# Tuning a minibinder against an archaeal DUF5615 protein

The target was a DUF5615 domain-containing protein from Archaea, possibly just one domain of it, and the binder was a 74-residue helical miniprotein.

Target sequence: MKFIADENVPLKAIEKLREDMDIKSVIEIKKGMRDLEIVKISSEEKAVIITFDKDFGRLATVSKVKPFGVILLRIQPKSIEYIYKYIKWLIKMNINFNGKLIIARENNIREIKIK

Starting binder: DLEGILERFIAASRGYFDGDLSELYRAAFEYLRANPDPYPAILELEQVLVDAGVSDDDAFDFIMDVYADYQDAQ

The two are predicted to dock like this:
Amino acid sequence: MKFIADENVPLKAIEKLREDMDIKSVIEIKKGMRDLEIVKISSEEKAVIITFDKDFGRLATVSKVKPFGVILLRIQPKSIEYIYKYIKWLIKMNINFNGKLIIARENNIREIKIK
Amino acid sequence: DLEGILERFIAASRGYFDGDLSELYRAAFEYLRANPDPYPAILELEQVLVDAGVSDDDAFDFIMDVYADYQDAQ
């Protein structure tokens, strides 16, 4: 399973996550990448987007080109270690991310179909 | 009767801070069920809450929970 993190996910958290998953940051591809470009890469590469930006979640659902999947983090970004551990925990839950917007919170996870 | 359901939601939104969100939830759910295109409906309901003084984050979270439940009921 491939993942692509938006620029609002700390790069140091992404670096730690690489030990457990196939993930890269948009910063590593192109600085200042537009949201629609990220959606296109997600669709073409079958990569799940990880982001803190709820406006990205809205865009992903109205876009002509649908992302492969979206994880919207609705957690307090307490530290790089907290973010890393939360994402690692979430990925281990065996959620099917294909065609879904995942609203990921400290106290619950909601799944919304986006296609 | 989309207009009637929306009017119920708007009226219930004025009581958002009173603590009982049961009617607000039910009106939102019914609005999504009655609407042939739920996506513009979601944005419209969020805006009603924002206009009533609900924060953008709380409006998003409330409506997303309703929408997730709506999809599960299909």
């Amino acid at each position: 399973m491939k993942f692509i993190a938006d620029e609002n996910v700390p790069l140091k958290a992404i670096e730690k996550l690489r030990e457990d998953m196939d993930i890269k940051s948009v910063i590593e591809i192109k600085k200042g990448m537009r949201d629609l470009e990220i959606v296109k890469i997600s669709s073409e590469e079958k990569a799940v987007i990880i982001t803190f930006d709820k406006d990205f979640g809205r865009l992903a659902t109205v876009s002509k080109v649908k992302p492969f999947g979206v994880i919207l983090l609705r957690i307090q970004p307490k530290s790089i270690e907290y973010i890393y551990k939360y994402i690692k925990w979430l990925i281990k839950m065996n959620i099917n991310f294909n065609g879904k917007l995942i609203i990921a919170r400290e106290n619950n996870i909601r799944e919304i179909k986006i296609k | 009767d989309l207009e009637g359901i929306l009017e119920r939601f708007i009226a219930a939104s004025r009581g958002y801070f009173d603590g009982d969100l049961s009617e607000l939830y039910r009106a939102a759910f019914e609005y999504l069920r009655a609407n042939p295109d739920p996506y513009p409906a979601i944005l419209e309901l969020e805006q009603v809450l924002v206009d009533a003084g609900v924060s953008d984050d709380d409006a998003f979270d409330f409506i997303m929970d309703v929408y997730a439940d709506y999809q599960d009921a299909q």

The site on the target combined helical residues (K54, G57, R58, T61, V62), strand residues (L72, L101, I103, R110, I112, K113) and two loop arginines (R74, R105). The binder met it with helices 3 and 4. All structures and effects on binding were computed, not measured, and may be mistaken. Each candidate carried substitutions in the binder and was compared with the incumbent, the best design up to that point.

## 1. D61Q and A68Y

On helix 4, D61 formed salt bridges with the target's R74 and R105, while A68 lay against its R110. Predicted affinity was far lower for this candidate, which could not be placed reliably on the target. Glutamine may have weakened the charge pairing, or tyrosine may have crowded a spot suited to alanine.

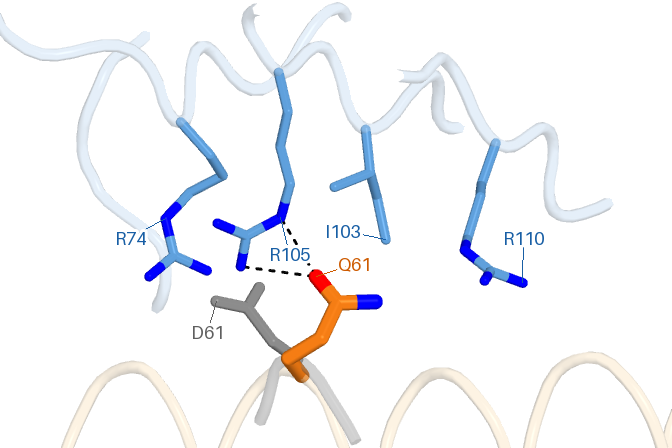
D61Q near R74, R105 and R110, with the old side chain gray, the new one orange and target residues blue. Throughout, dashed lines are the polar contacts of just the one model drawn; the text counts only contacts that most of the models share.

## 2. V48A and M64Y

V48, on helix 3, had no steady target contact; M64, on helix 4, rested on the target's I112. The pair was predicted to boost binding and became the incumbent. A48 stayed out of the interface, but Y64 spanned the target's L101, I103 and I112. Broader coverage of this hydrophobic patch plausibly helped, though V48A may also have contributed.

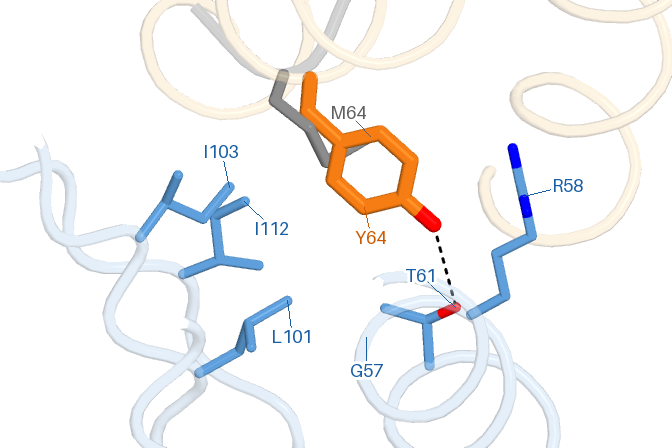
M64Y beside target L101, I103 and I112.

## 3. Y64H and D65L

Y64 covered that patch, and neighboring D65 paired with the target's R105 and R110. Predicted affinity fell sharply. The binder shifted, putting H64 against the target's R58 and T61 and L65 against its I112, while binder D56 lost hold of target K54. Placing a polar ring over hydrophobic residues and a hydrocarbon beside arginines probably unsettled the original pose.

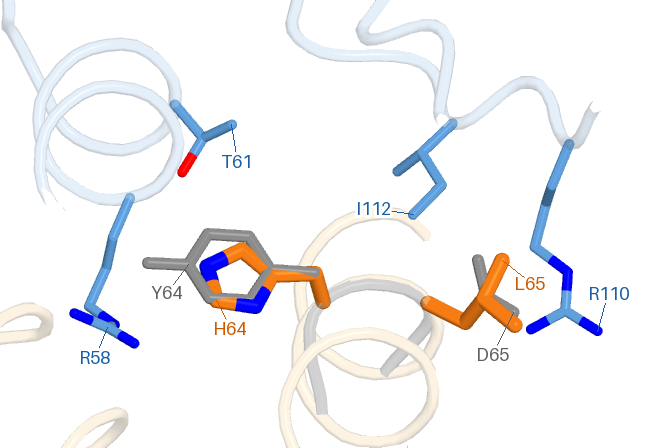
Y64H and D65L near target R58, T61, R110 and I112, with the old binder laid onto the new pose.

## 4. Y25H and L32F

Both residues sat on helix 2, without lasting target contacts. Predicted affinity was essentially unchanged, and the incumbent stayed. H25 and F32 did not engage the target either, consistent with the neutral result.

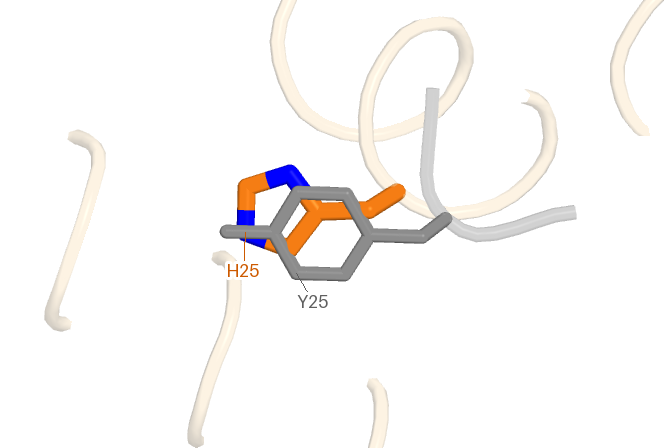
Y25H, with no target residue near enough to draw.

## 5. Y64D and Y67F

Y64 and Y67, a helical turn apart, both touched the target's I112, with Y64 also reaching L101 and I103. This candidate was predicted to diminish binding greatly, and no dependable pose emerged. Burying aspartate against hydrocarbon is costly, making it a likelier culprit than the loss of Y67's hydroxyl, although the two were not separated.

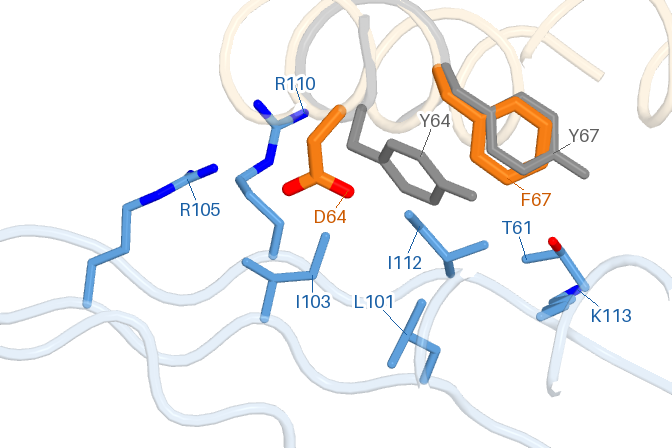
Y64D and Y67F laid onto the earlier pose, near target L101, I103 and I112.

## 6. D56P and Q71L

Early in helix 4, D56 paired with the target's K54 and R58. At the far end, Q71 touched the target's I112 and K113, hydrogen-bonding to the latter's backbone. Predicted affinity was much lower, and the docking became uncertain. Proline carries no charge and leucine's side chain cannot hydrogen-bond, so both ends of the helix may have loosened.

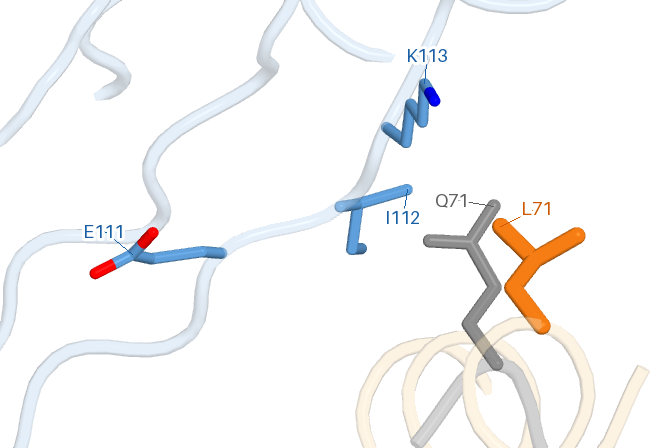
Q71L beside target I112 and K113.

## 7. L43I, F60H and D65Y

L43, on helix 3, grazed the target's R58 and V62. On helix 4, F60 nestled among the target's K54, R58, L72 and R74, and D65 bridged its R105 and R110. Together the substitutions were predicted to diminish binding severely, leaving no trustworthy pose. Losing a hydrophobic ring and an acid probably mattered more than swapping leucine for its isomer.

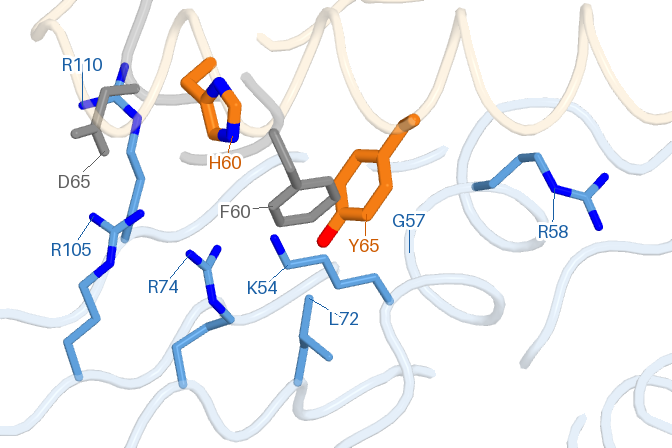
F60H and D65Y with target K54, R58, L72, R74, R105 and R110.

## 8. A41S and Y64L

A41, on helix 3, made no persistent target contact, whereas Y64 occupied the hydrophobic patch. Predicted affinity was lower. S41 stayed clear, and L64 retained the target's I103 and I112 but missed L101. Binder D56 also lost its salt bridge to target R58, and A68 left target R110. Leucine's shape may have seated the helix less well, or serine may have destabilized helix 3.

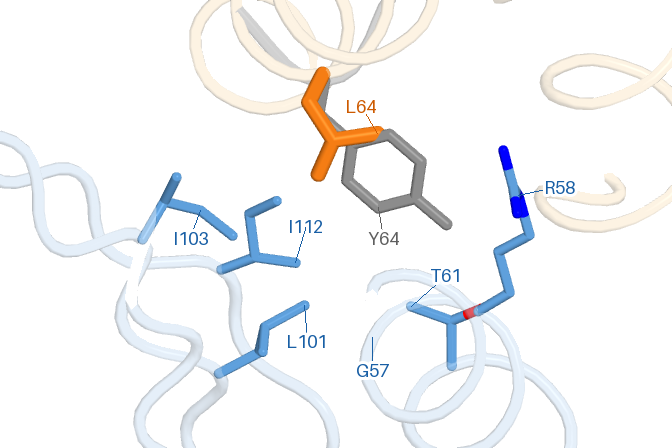
Y64L facing target L101, I103 and I112.

## 9. D57E and F60H

D57, on helix 4, formed salt bridges with the target's K54 and R74, and F60 lay between its L72 and the surrounding basic side chains. A large drop in predicted affinity followed, with no convincing placement of the binder. Since glutamate preserved the charge, suspicion fell again on histidine, a smaller and more polar ring, though the acid's extra length could also have hurt.

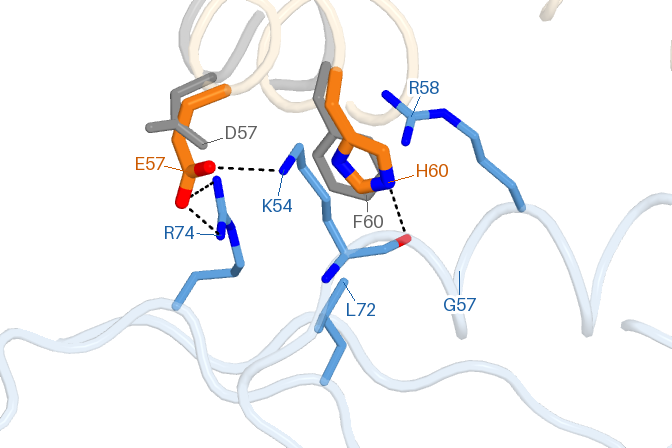
F60H and D57E among target K54, R58, L72 and R74.

## 10. Y39P and P40L

Early in helix 3, Y39 leaned on the target's T61 and V62, while P40 had no steady partner. Predicted affinity was higher, and this candidate became the incumbent. P39 kept both contacts, L40 added none, and binder Y67 now reached target T61. Proline often suits the start of a helix, so moving it one position earlier may have improved the local geometry.

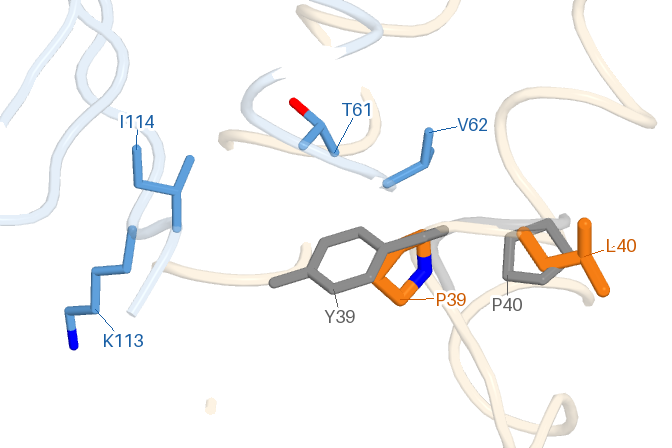
Y39P and P40L near target T61 and V62.

## 11. F60Y and Y67R

F60 pressed against the target's K54, R58 and L72, and Y67 against its T61 and I112. These substitutions were predicted to diminish binding substantially, and the pose was unresolved. The added hydroxyl may not have fitted at position 60, while arginine brought positive charge to an already basic site.

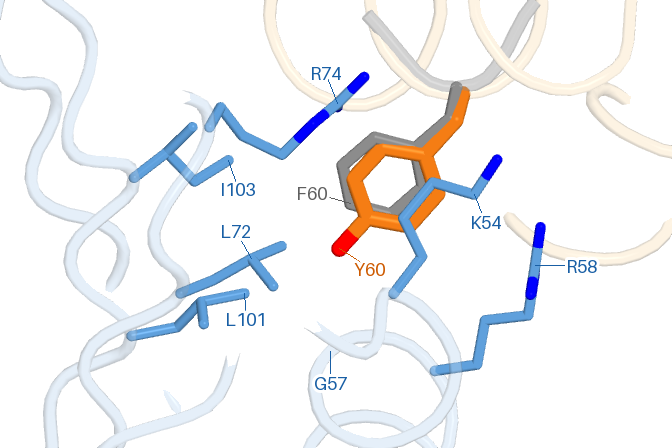
F60Y among target K54, R58, L72 and R74.

## 12. E46Q, D56S and A68L

E46, on helix 3, paired with the target's R58, and D56 with its K54 and R58. A68 sat against target R110 and I112. Predicted affinity was far lower, without a credible binding arrangement. Removing both of R58's acidic partners was a plausible cause, as was enlarging position 68.

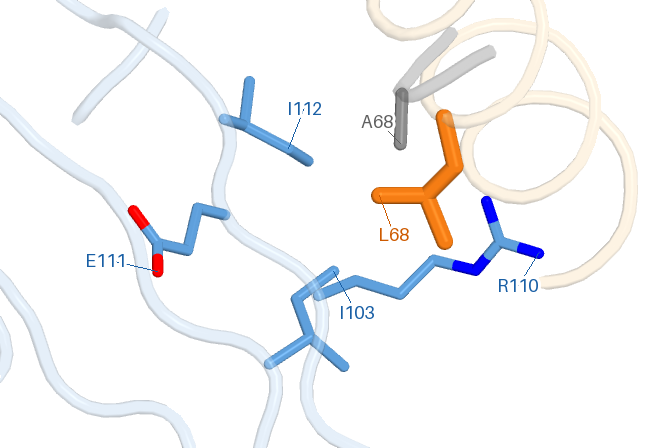
A68L beside target R110 and I112.

## 13. D57N and Y64V

D57 paired with the target's K54 and R74, and Y64 covered its L101, I103 and I112. Predicted affinity held about level, so the incumbent remained. N57 replaced the salt bridges with hydrogen bonds to the same partners, and V64 kept I103 and I112. Apparently neither this charge nor the L101 contact was indispensable. The contacts did not explain why valine fared better here than leucine had in a different combination.

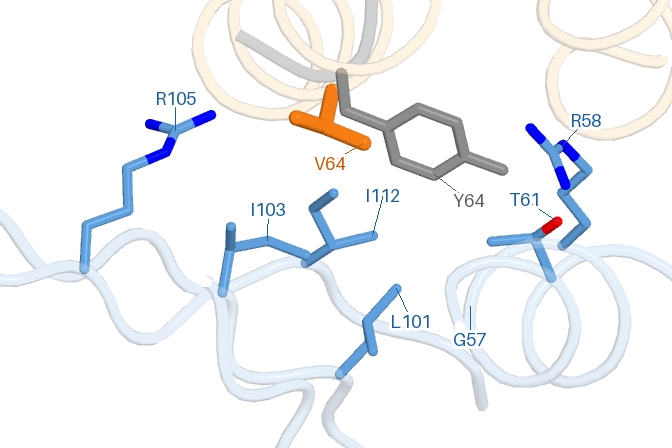
Y64V facing target L101, I103 and I112.

## 14. Y25H, A28G and L32F

All three positions lay on helix 2, with no regular target contact. The combination was predicted to boost binding and became the incumbent. The new residues also stayed off the target, while binder Y67 lost target T61 and Q71 lost target I112, so contacts offered no explanation. The neutral result of candidate 4 pointed toward A28G, perhaps acting through the binder's fold, but that comparison predated Y39P and P40L.

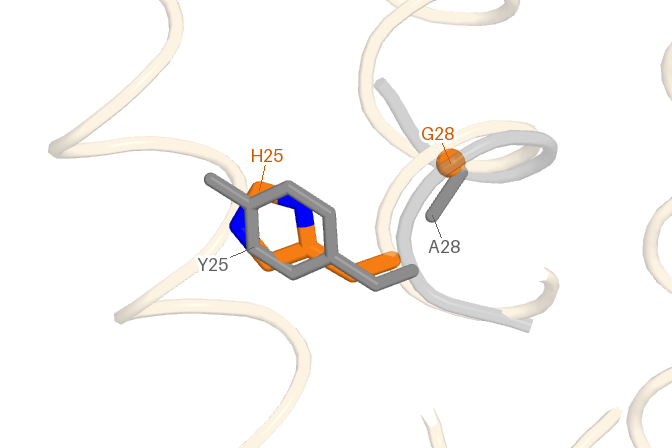
Y25H and A28G, with no target residue close enough to show.

## 15. D69Y and Q71E

Late in helix 4, D69 paired with the target's R110, and Q71 hydrogen-bonded to the backbone of its K113. Predicted affinity dropped steeply. E71 preserved the K113 contacts, but Y69 found no stable partner, and binder D72 also lost its salt bridge to R110. New packing of binder L40 on target V62 and F60 on target I103 evidently did not compensate. Weaker charge pairing around R110 seemed the likeliest cause.

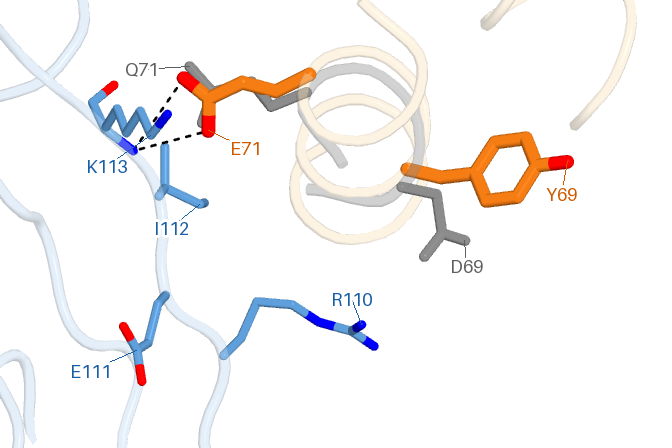
Q71E and D69Y near target R110 and K113.

## 16. E46D, Y67K and Q71R

E46 paired with the target's R58, Y67 lay on its I112, and Q71 held its K113 backbone. Binding was predicted to diminish greatly, and the complex could not be modelled with confidence. The shorter acid may have struggled to reach R58, and the two new positive charges were probably repelled by the basic site.

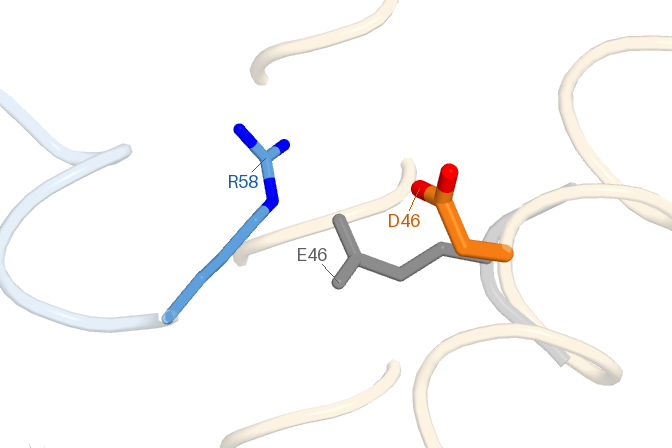
E46D laid onto the earlier pose beside target R58.

## The final design and what the target wants

Candidate 14 was the best overall, carrying Y25H, A28G, L32F, Y39P, P40L, V48A and M64Y. Its predicted affinity was far higher than the starting binder's, and its interface was modelled confidently.

Final binder: DLEGILERFIAASRGYFDGDLSELHRAGFEYFRANPDPPLAILELEQALVDAGVSDDDAFDFIYDVYADYQDAQ

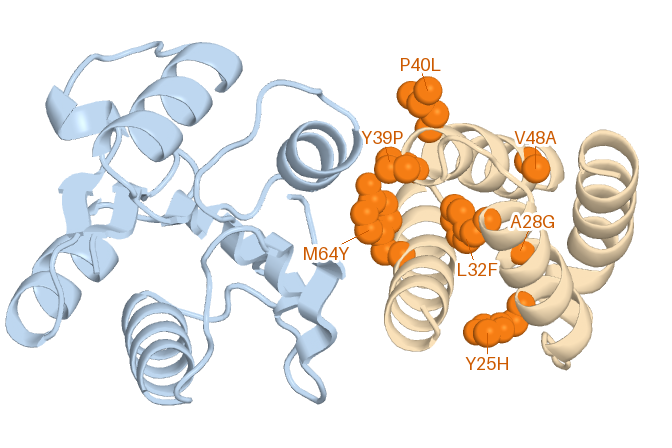
The final complex, with the target pale blue, the binder pale orange and side chains differing from the start as orange spheres.

The predictions favored a hydrophobic stripe along helix 4, bordered by acids. Phenylalanine at binder position 60 fitted against target L72, and tyrosine at 64 covered target T61, L101, I103 and I112, with valine tolerated alongside D57N. Y67 and a small A68 completed the packing around target I112. On helix 3, P39, I42 and L43 supplied nonpolar contacts to target T61 and V62.

Around that core, binder E46, D56 and D57 met the target's K54, R58 and R74, while D61, D65, D69 and D72 served its R74, R105 and R110. Asparagine could stand in at 57, and Q71 offered a hydrogen bond to the target's K113 backbone.

The predictions disfavored histidine or tyrosine at 60, histidine or aspartate at 64, bulk at 68, positive charge at 67 and 71, and the removal of most acids tested. Because substitutions always came in groups, each of these assignments remains an inference.